# A minibinder against a phage-related protein from Actinomycetota

A tyrosine stood out from one helix of the target, a phage-related protein from Actinomycetota, and the minibinder's first helix lay across its ring. All structures and binding outcomes described here came from computation, with no experiment behind them.

Target sequence: MRGNEKPIRWVGSALDDLRDLPGDAQTDLGYQLDRVQQGLDPDDWKAMKEVGAGCREIRVRTPDGAFRTFYVARFGEVVYVLHCFQKKTQKTSKSDIDLGRRRYKAADAHAKEK

Starting binder, 63 residues: MLSEREFRRIRREFKRSFLRAARLEREGKVSPREMRRLSRETIALLELLLLPGPPAGARSRIR

That tyrosine was the target's Tyr31. The binder covered it with Phe14, Phe18 and Leu19, while Arg11 formed a salt bridge to target Asp34. The binder's second helix rested on target Gly23, Gln26 and Thr27, and its tail paired backbone to backbone with the target's strand around Trp10. Each step made one or more swaps in the template, the best binder up to that point.

## The two helices and the tail

Step 1 combined Phe7 to Tyr, Phe18 to Tyr and Leu51 to Val, and the result was expected to be a stronger binder. Tyr18 kept the old ring's packing against target Thr27, Asp28 and Tyr31 and added a hydrogen bond to Asp28. Tyr7 just reached target Gln37, while Val51 gave up a faint contact with target Arg19. Binder Arg11 also settled against Gln37, and binder Glu47 paired with Arg19. A hydroxyl beside a carboxylate was a plausible benefit, though no swap was tested alone. All three entered the template.

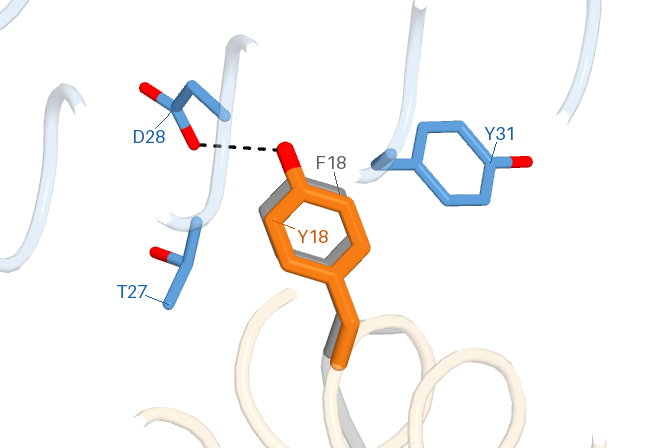
Phe18 to Tyr, with the old side chain in gray, the new one in orange and target Thr27, Asp28 and Tyr31 in blue. Only one of the repeated predictions is pictured each time, with dashes for its possible hydrogen bonds; some don't hold up in repeat predictions, and the text doesn't count them.

In step 2, Tyr7 to His, Leu19 to Phe and Ile62 to Arg were together predicted to be harmless, with no gain. Phe19 lay on target Tyr31 as the leucine had, and His7 found no lasting partner. In the tail, Arg62 lost the isoleucine's packing against target Arg9, Val11, Tyr80 and His110. The binder shifted on the target, and its contacts did not explain why these losses cost so little. The template was unchanged.

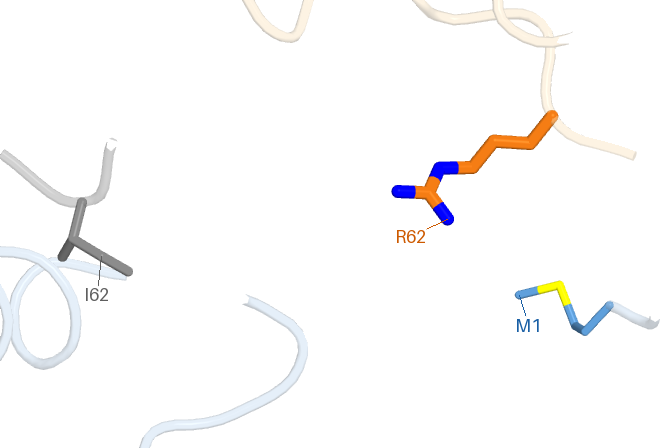
Ile62 to Arg with target Met1, the old binder superimposed on the new pose.

Step 3, Ile43 to Phe in the second helix, was predicted to stabilize the complex and was carried forward. Both side chains lay against target Gly23, Gln26 and Thr27. Glycine leaves a helix surface open, so the broad ring probably covered this patch more fully. Elsewhere, binder Lys15 stopped packing against target Tyr31.

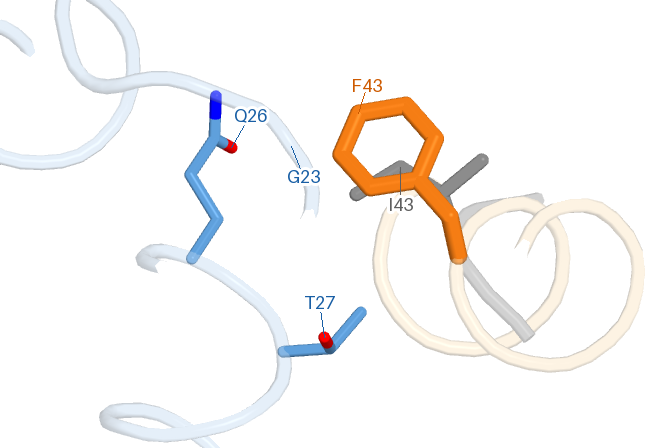
Ile43 to Phe beside target Gly23, Gln26 and Thr27.

## Along the target's Tyr31 helix

Phe14 to Glu, in step 4, was expected to hurt badly. The phenylalanine had covered target Thr27, Gly30 and Tyr31, and the variant could not be placed on the target with confidence. Burying a carboxylate where a nonpolar ring had sat was the likely problem.

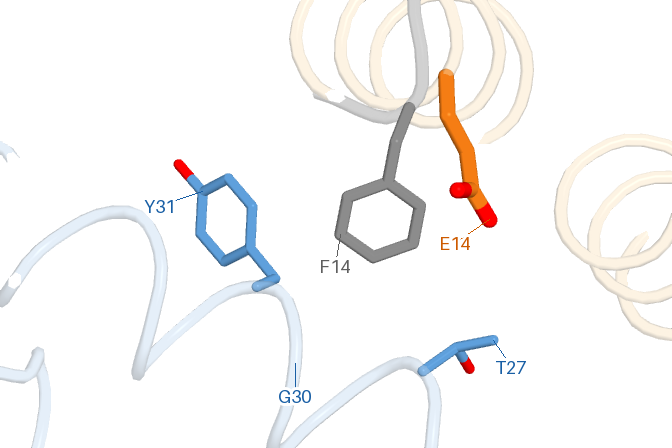
Phe14 to Glu, overlaid on the earlier pose with target Thr27, Gly30 and Tyr31.

Step 5 changed Leu46 to Ser and scored far below the template. From the second helix, the leucine had leaned on target Gln26 and Thr27; with serine, no reliable pose emerged. A short polar side chain presumably left that surface unfilled.

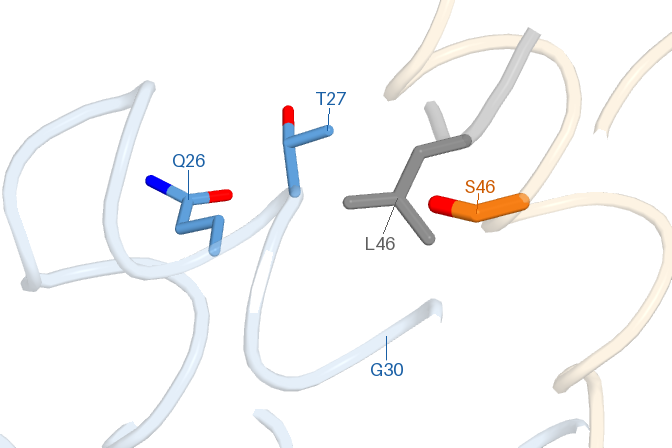
Leu46 to Ser near target Gln26, Thr27 and Gly30.

Step 6 brought Arg11 to Tyr, Tyr18 to Glu and Phe43 to Tyr, and was predicted to destabilize the complex severely. The binder's placement became uncertain. The swaps removed the charge facing target Asp34, put an acid beside target Asp28 and added a hydroxyl to the ring over target Gly23. Any of these could have contributed.

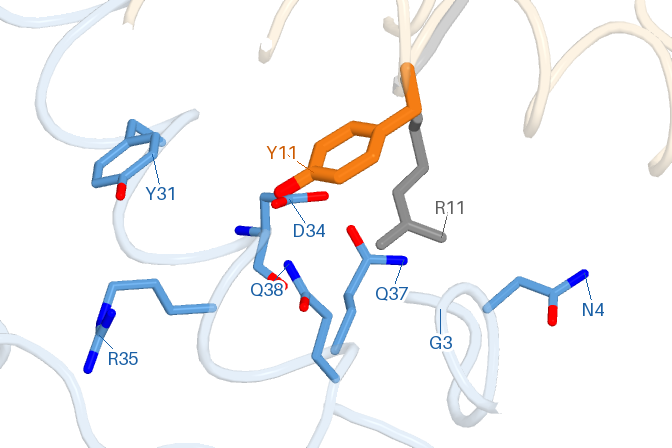
Arg11 to Tyr, overlaid on the earlier pose, with target residues including Tyr31, Asp34 and Gln37.

Arg11 to Glu alone, in step 7, was expected to give a much weaker binder. The arginine had paired with target Asp34 and rested against Gln37, whereas the variant had no convincing pose. Reversing the charge probably turned an attraction into a repulsion.

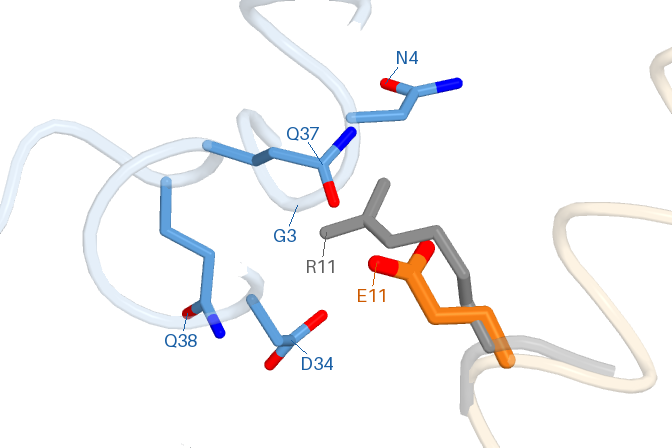
Arg11 to Glu, set on the earlier pose near target Asp34, Gln37 and Gln38.

Step 8, Tyr7 to Asn, scored far below the template. The tyrosine had only grazed target Gln37, and the asparagine held no contact. In the binder's tail, Pro52 gained packing with target Leu15 and Ile62 lost it with target Arg9. These small changes did not account for so large a drop.

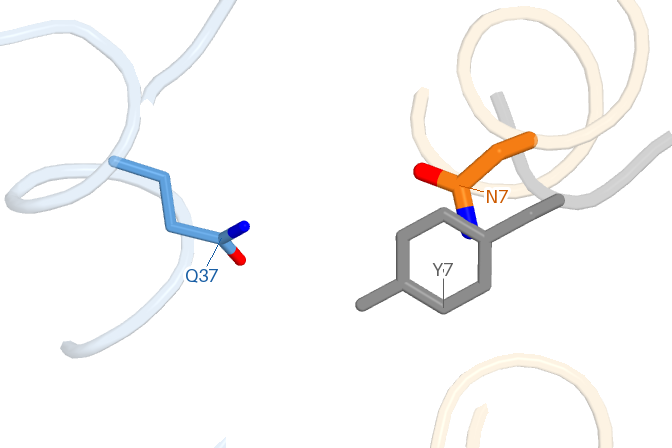
Tyr7 to Asn with target Gln37.

In step 9, Lys15 to Ala was predicted to be helpful. The lysine had brushed target Tyr31, Asp34 and Gln38, whereas the alanine sat directly against Tyr31. Binder Pro54 also came to rest on target Arg9. A methyl group may have fitted beside the ring better than a long charged chain, and alanine's preference for helices may have added to that. Ala15 joined the template.

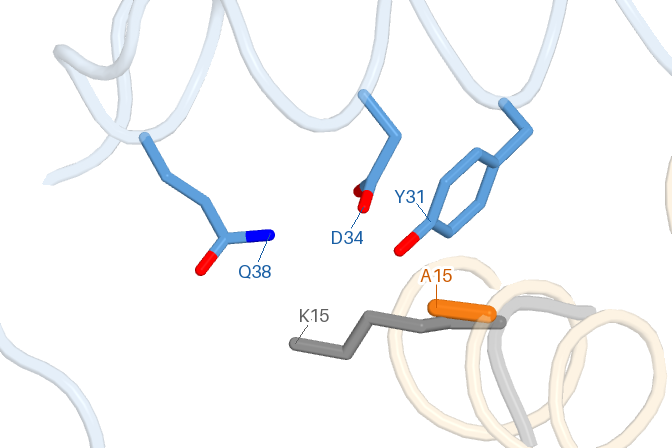
Lys15 to Ala beside target Tyr31, Asp34 and Gln38.

## The second helix and the loop beyond it

Step 10 combined Phe43 to Asn, Val51 to Trp and Pro52 to Trp, and was expected to hurt greatly. Asn43 kept target Thr27 but lost Gly23 and Gln26. In this template Val51 made a backbone hydrogen bond to target Trp10; Trp51 lay against target Arg19 instead. Trp52 lost the proline's light touch on target Leu15, and binder Pro54 left target Arg9. With helix and loop both disturbed, the cost could not be assigned to one swap.

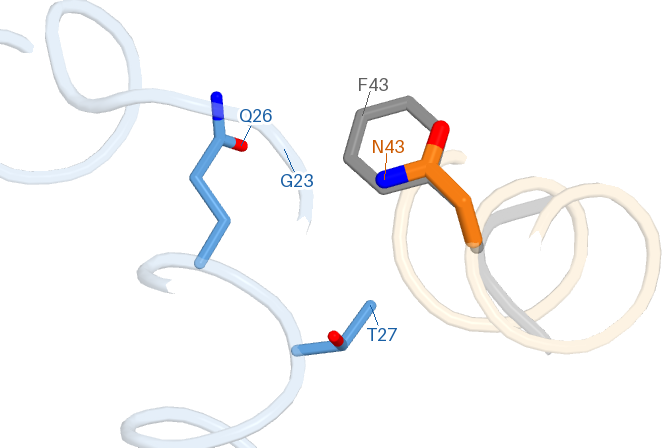
Phe43 to Asn with target Gly23, Gln26 and Thr27.

Phe43 to Val, the only swap in step 11, was predicted to destabilize the complex markedly. Valine still reached target Gly23 and Thr27 but missed Gln26. Binder Thr42 moved onto Thr27, and Pro54 again left target Arg9. Since phenylalanine had also scored above isoleucine, this position seemed to need reach and breadth as well as nonpolar character.

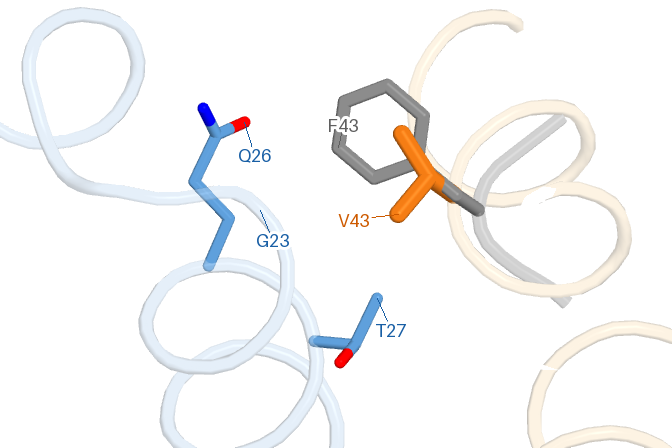
Phe43 to Val with target Gly23, Gln26 and Thr27.

Step 12 made Phe43 to Asn, Pro54 to Asp and Arg63 to Asn, and scored far below the template. The binder moved, leaving neither Asn43 nor Asp54 with a steady partner. The backbone hydrogen bond from binder residue 63 to target Gly12 gave way to glancing contacts with target Ile8, Arg9, Trp10 and Gly12. Losing the ring at 43 was a likely contributor, given step 11.

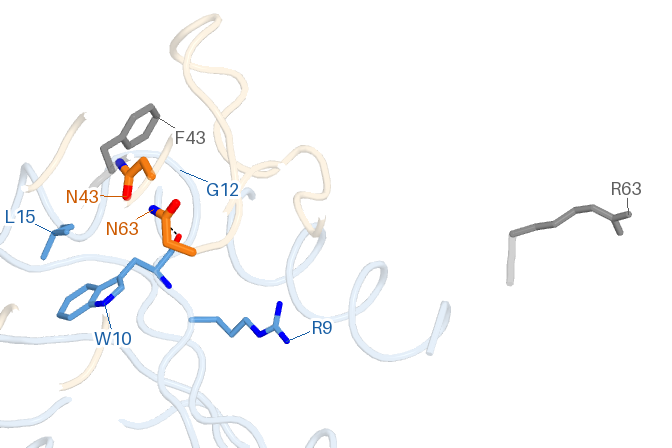
Arg63 to Asn and Phe43 to Asn, the old binder superimposed on the new pose, with target Arg9, Trp10, Gly12 and Leu15.

With Thr42 to His, step 13 was expected to yield a far weaker binder. The threonine had only skimmed target Thr27, yet the variant could not be positioned reliably. The larger ring may have crowded its neighbours, but the contacts gave no clear explanation.

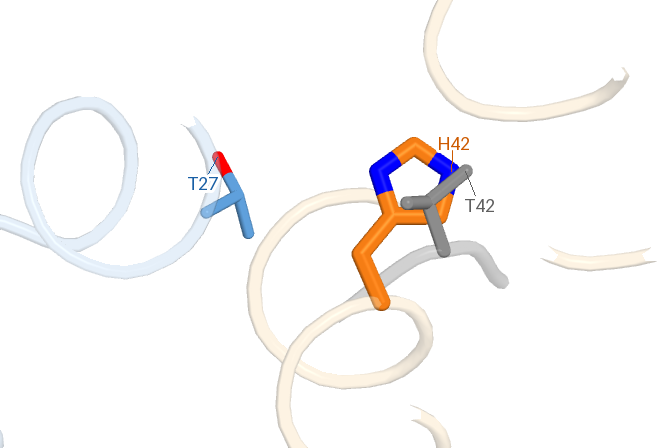
Thr42 to His beside target Thr27.

## The first helix and its partners across the site

Step 14 joined Arg11 to Asn, Phe43 to Gly and Ile62 to Met, and was predicted to be very harmful. No dependable pose remained. In the template, Arg11 had formed salt bridges to target Glu5 and Asp34 and a hydrogen bond to Gln37, a network that a short neutral amide could hardly reproduce. Glycine removed the ring over target Gly23, while methionine replaced an isoleucine nestled among target Arg9, Val11, Tyr80, Ala106 and His110. Their separate costs were unresolved.

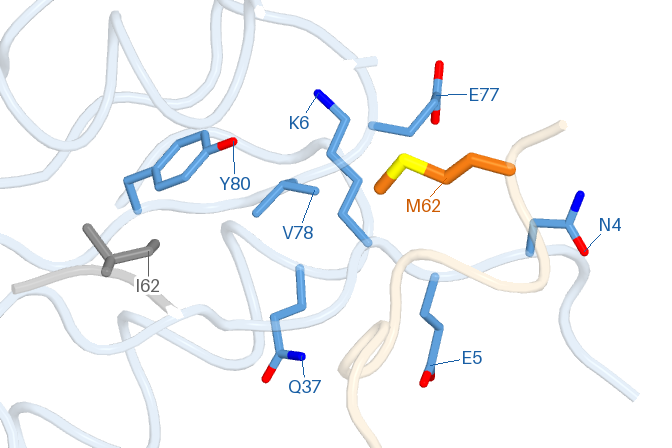
Ile62 to Met, overlaid on the earlier pose, with target residues including Glu5, Val78 and Tyr80.

Arg12 to Ile, in step 15, scored far below the template. The arginine had no persistent contact with the target, so the interface did not explain why the variant's pose became uncertain. A beta-branched residue may have unsettled the binder's first helix.

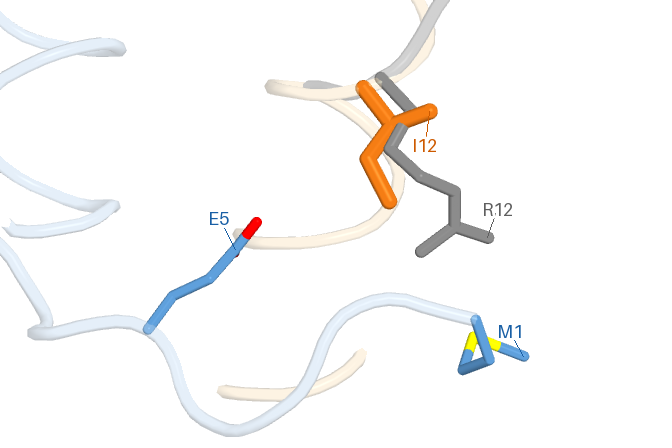
Arg12 to Ile, set on the earlier pose with target Met1 and Glu5.

Step 16 repeated Phe14 to Glu, now in the Ala15 template, and it was again expected to hurt badly. The ring had covered target Gly30 and Tyr31, and without it the binder had no trustworthy placement. The neighbouring alanine evidently did not make a charge acceptable there.

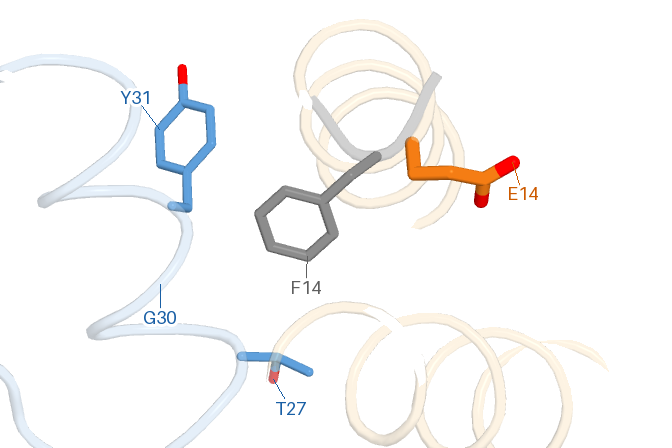
Phe14 to Glu, superimposed on the earlier pose beside target Thr27, Gly30 and Tyr31.

Tyr18 to Gln, Leu19 to Lys and Leu46 to Val made up step 17, which was predicted to destabilize the complex greatly. The pose was left in doubt. The first two swaps put flexible polar chains where a ring and a leucine had covered target Tyr31, and the third shortened the side chain facing target Gln26 and Thr27. Packing probably suffered on both binder helices.

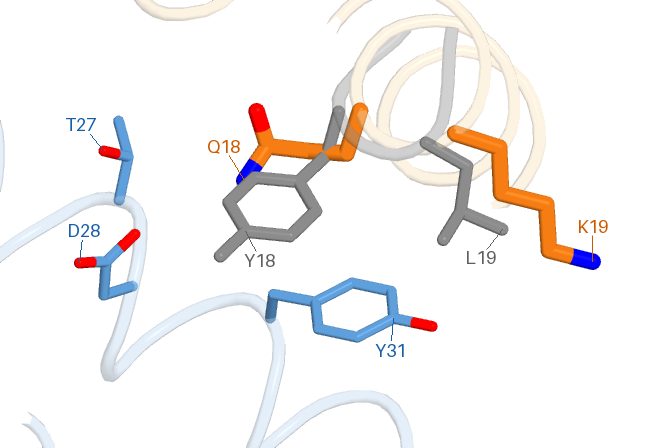
Tyr18 to Gln and Leu19 to Lys, overlaid on the earlier pose with target Thr27, Asp28 and Tyr31.

Step 18 introduced Tyr18 to Arg, Leu19 to Pro and Leu50 to Ile, and was expected to produce a much weaker binder. It could not be seated with any certainty. Arginine might in principle have paired with target Asp28, but it displaced a ring that lay on Tyr31, and proline tends to break helices. Isoleucine also reshaped the side chain that had met target Trp10, Leu15 and Leu18. None could be singled out.

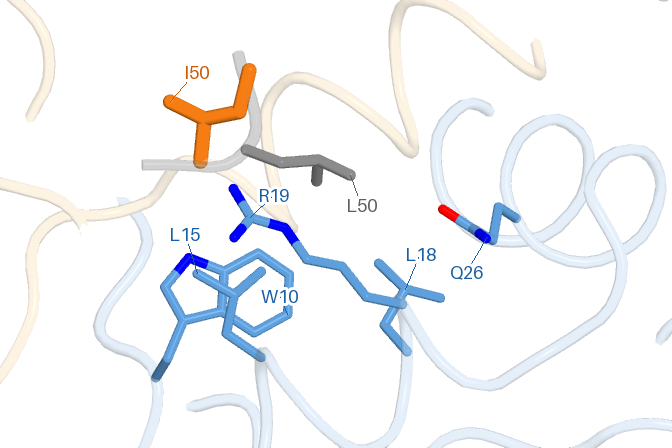
Leu50 to Ile, set on the earlier pose, with target residues including Trp10, Leu15 and Leu18.

In step 19, Phe14 to Tyr, Pro54 to Ala and Arg59 to Gly together scored far below the template. Tyr14 stayed on target Gly30 and Tyr31 and added hydrogen bonds to the backbone of Thr27 and Tyr31. Ala54 lost the proline's contact with target Arg9, and Gly59 exchanged faint contacts with target Glu113 and Lys114 for a backbone bond to Ile8. Binder Arg61 gained a salt bridge to target Asp16, and binder Ile62 a backbone bond to target Trp10. A buried hydroxyl or a floppier tail may have outweighed these additions; the contacts alone did not explain the result.

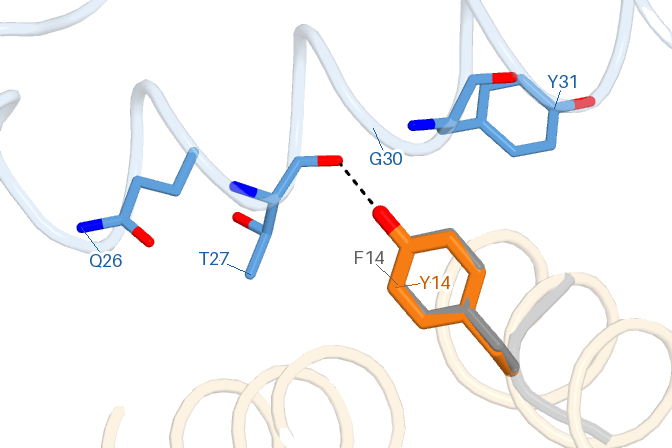
Phe14 to Tyr among target Gln26, Thr27, Gly30 and Tyr31.

## The interface as a whole

The best design was the template from step 9, which was expected to be a far stronger binder than the start and had a confidently predicted interface. It carried Phe7 to Tyr, Lys15 to Ala, Phe18 to Tyr, Ile43 to Phe and Leu51 to Val.

Its sequence: MLSEREYRRIRREFARSYLRAARLEREGKVSPREMRRLSRETFALLELLLVPGPPAGARSRIR

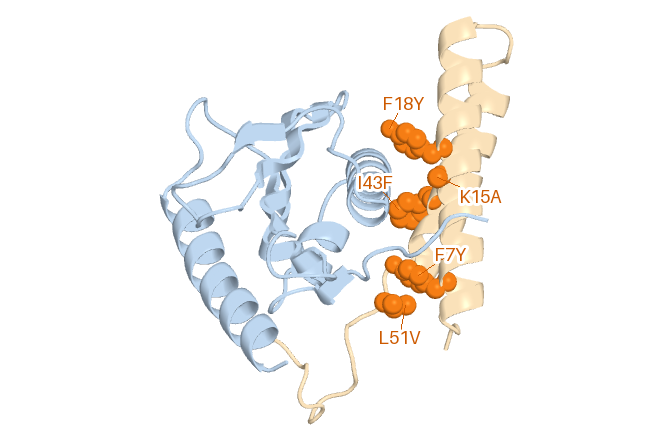
The whole complex, with the target in pale blue, the binder in pale orange and the side chains that differ from the start as orange spheres.

The predictions favored a largely nonpolar cover for target Tyr31: phenylalanine at binder position 14, a small alanine at 15, leucine or perhaps phenylalanine at 19, and a tyrosine at 18 that could also bond to target Asp28. Beside this they favored arginine at 11, facing target Glu5 and Asp34. Over target Gly23, Gln26 and Thr27, they preferred a broad phenylalanine at binder position 43 with leucine at 46. The tail added packing through Leu50, Pro54 and Ile62 and backbone bonds to target Trp10 and Gly12, although no tail swap was tested alone and one variant lost Ile62 at no net cost.

The predictions argued against acids at binder positions 11 and 14 and against small side chains at 43 and 46. They also disfavored asparagine at 7, isoleucine at 12 and histidine at 42, even though those binder positions had made little or no contact with the target.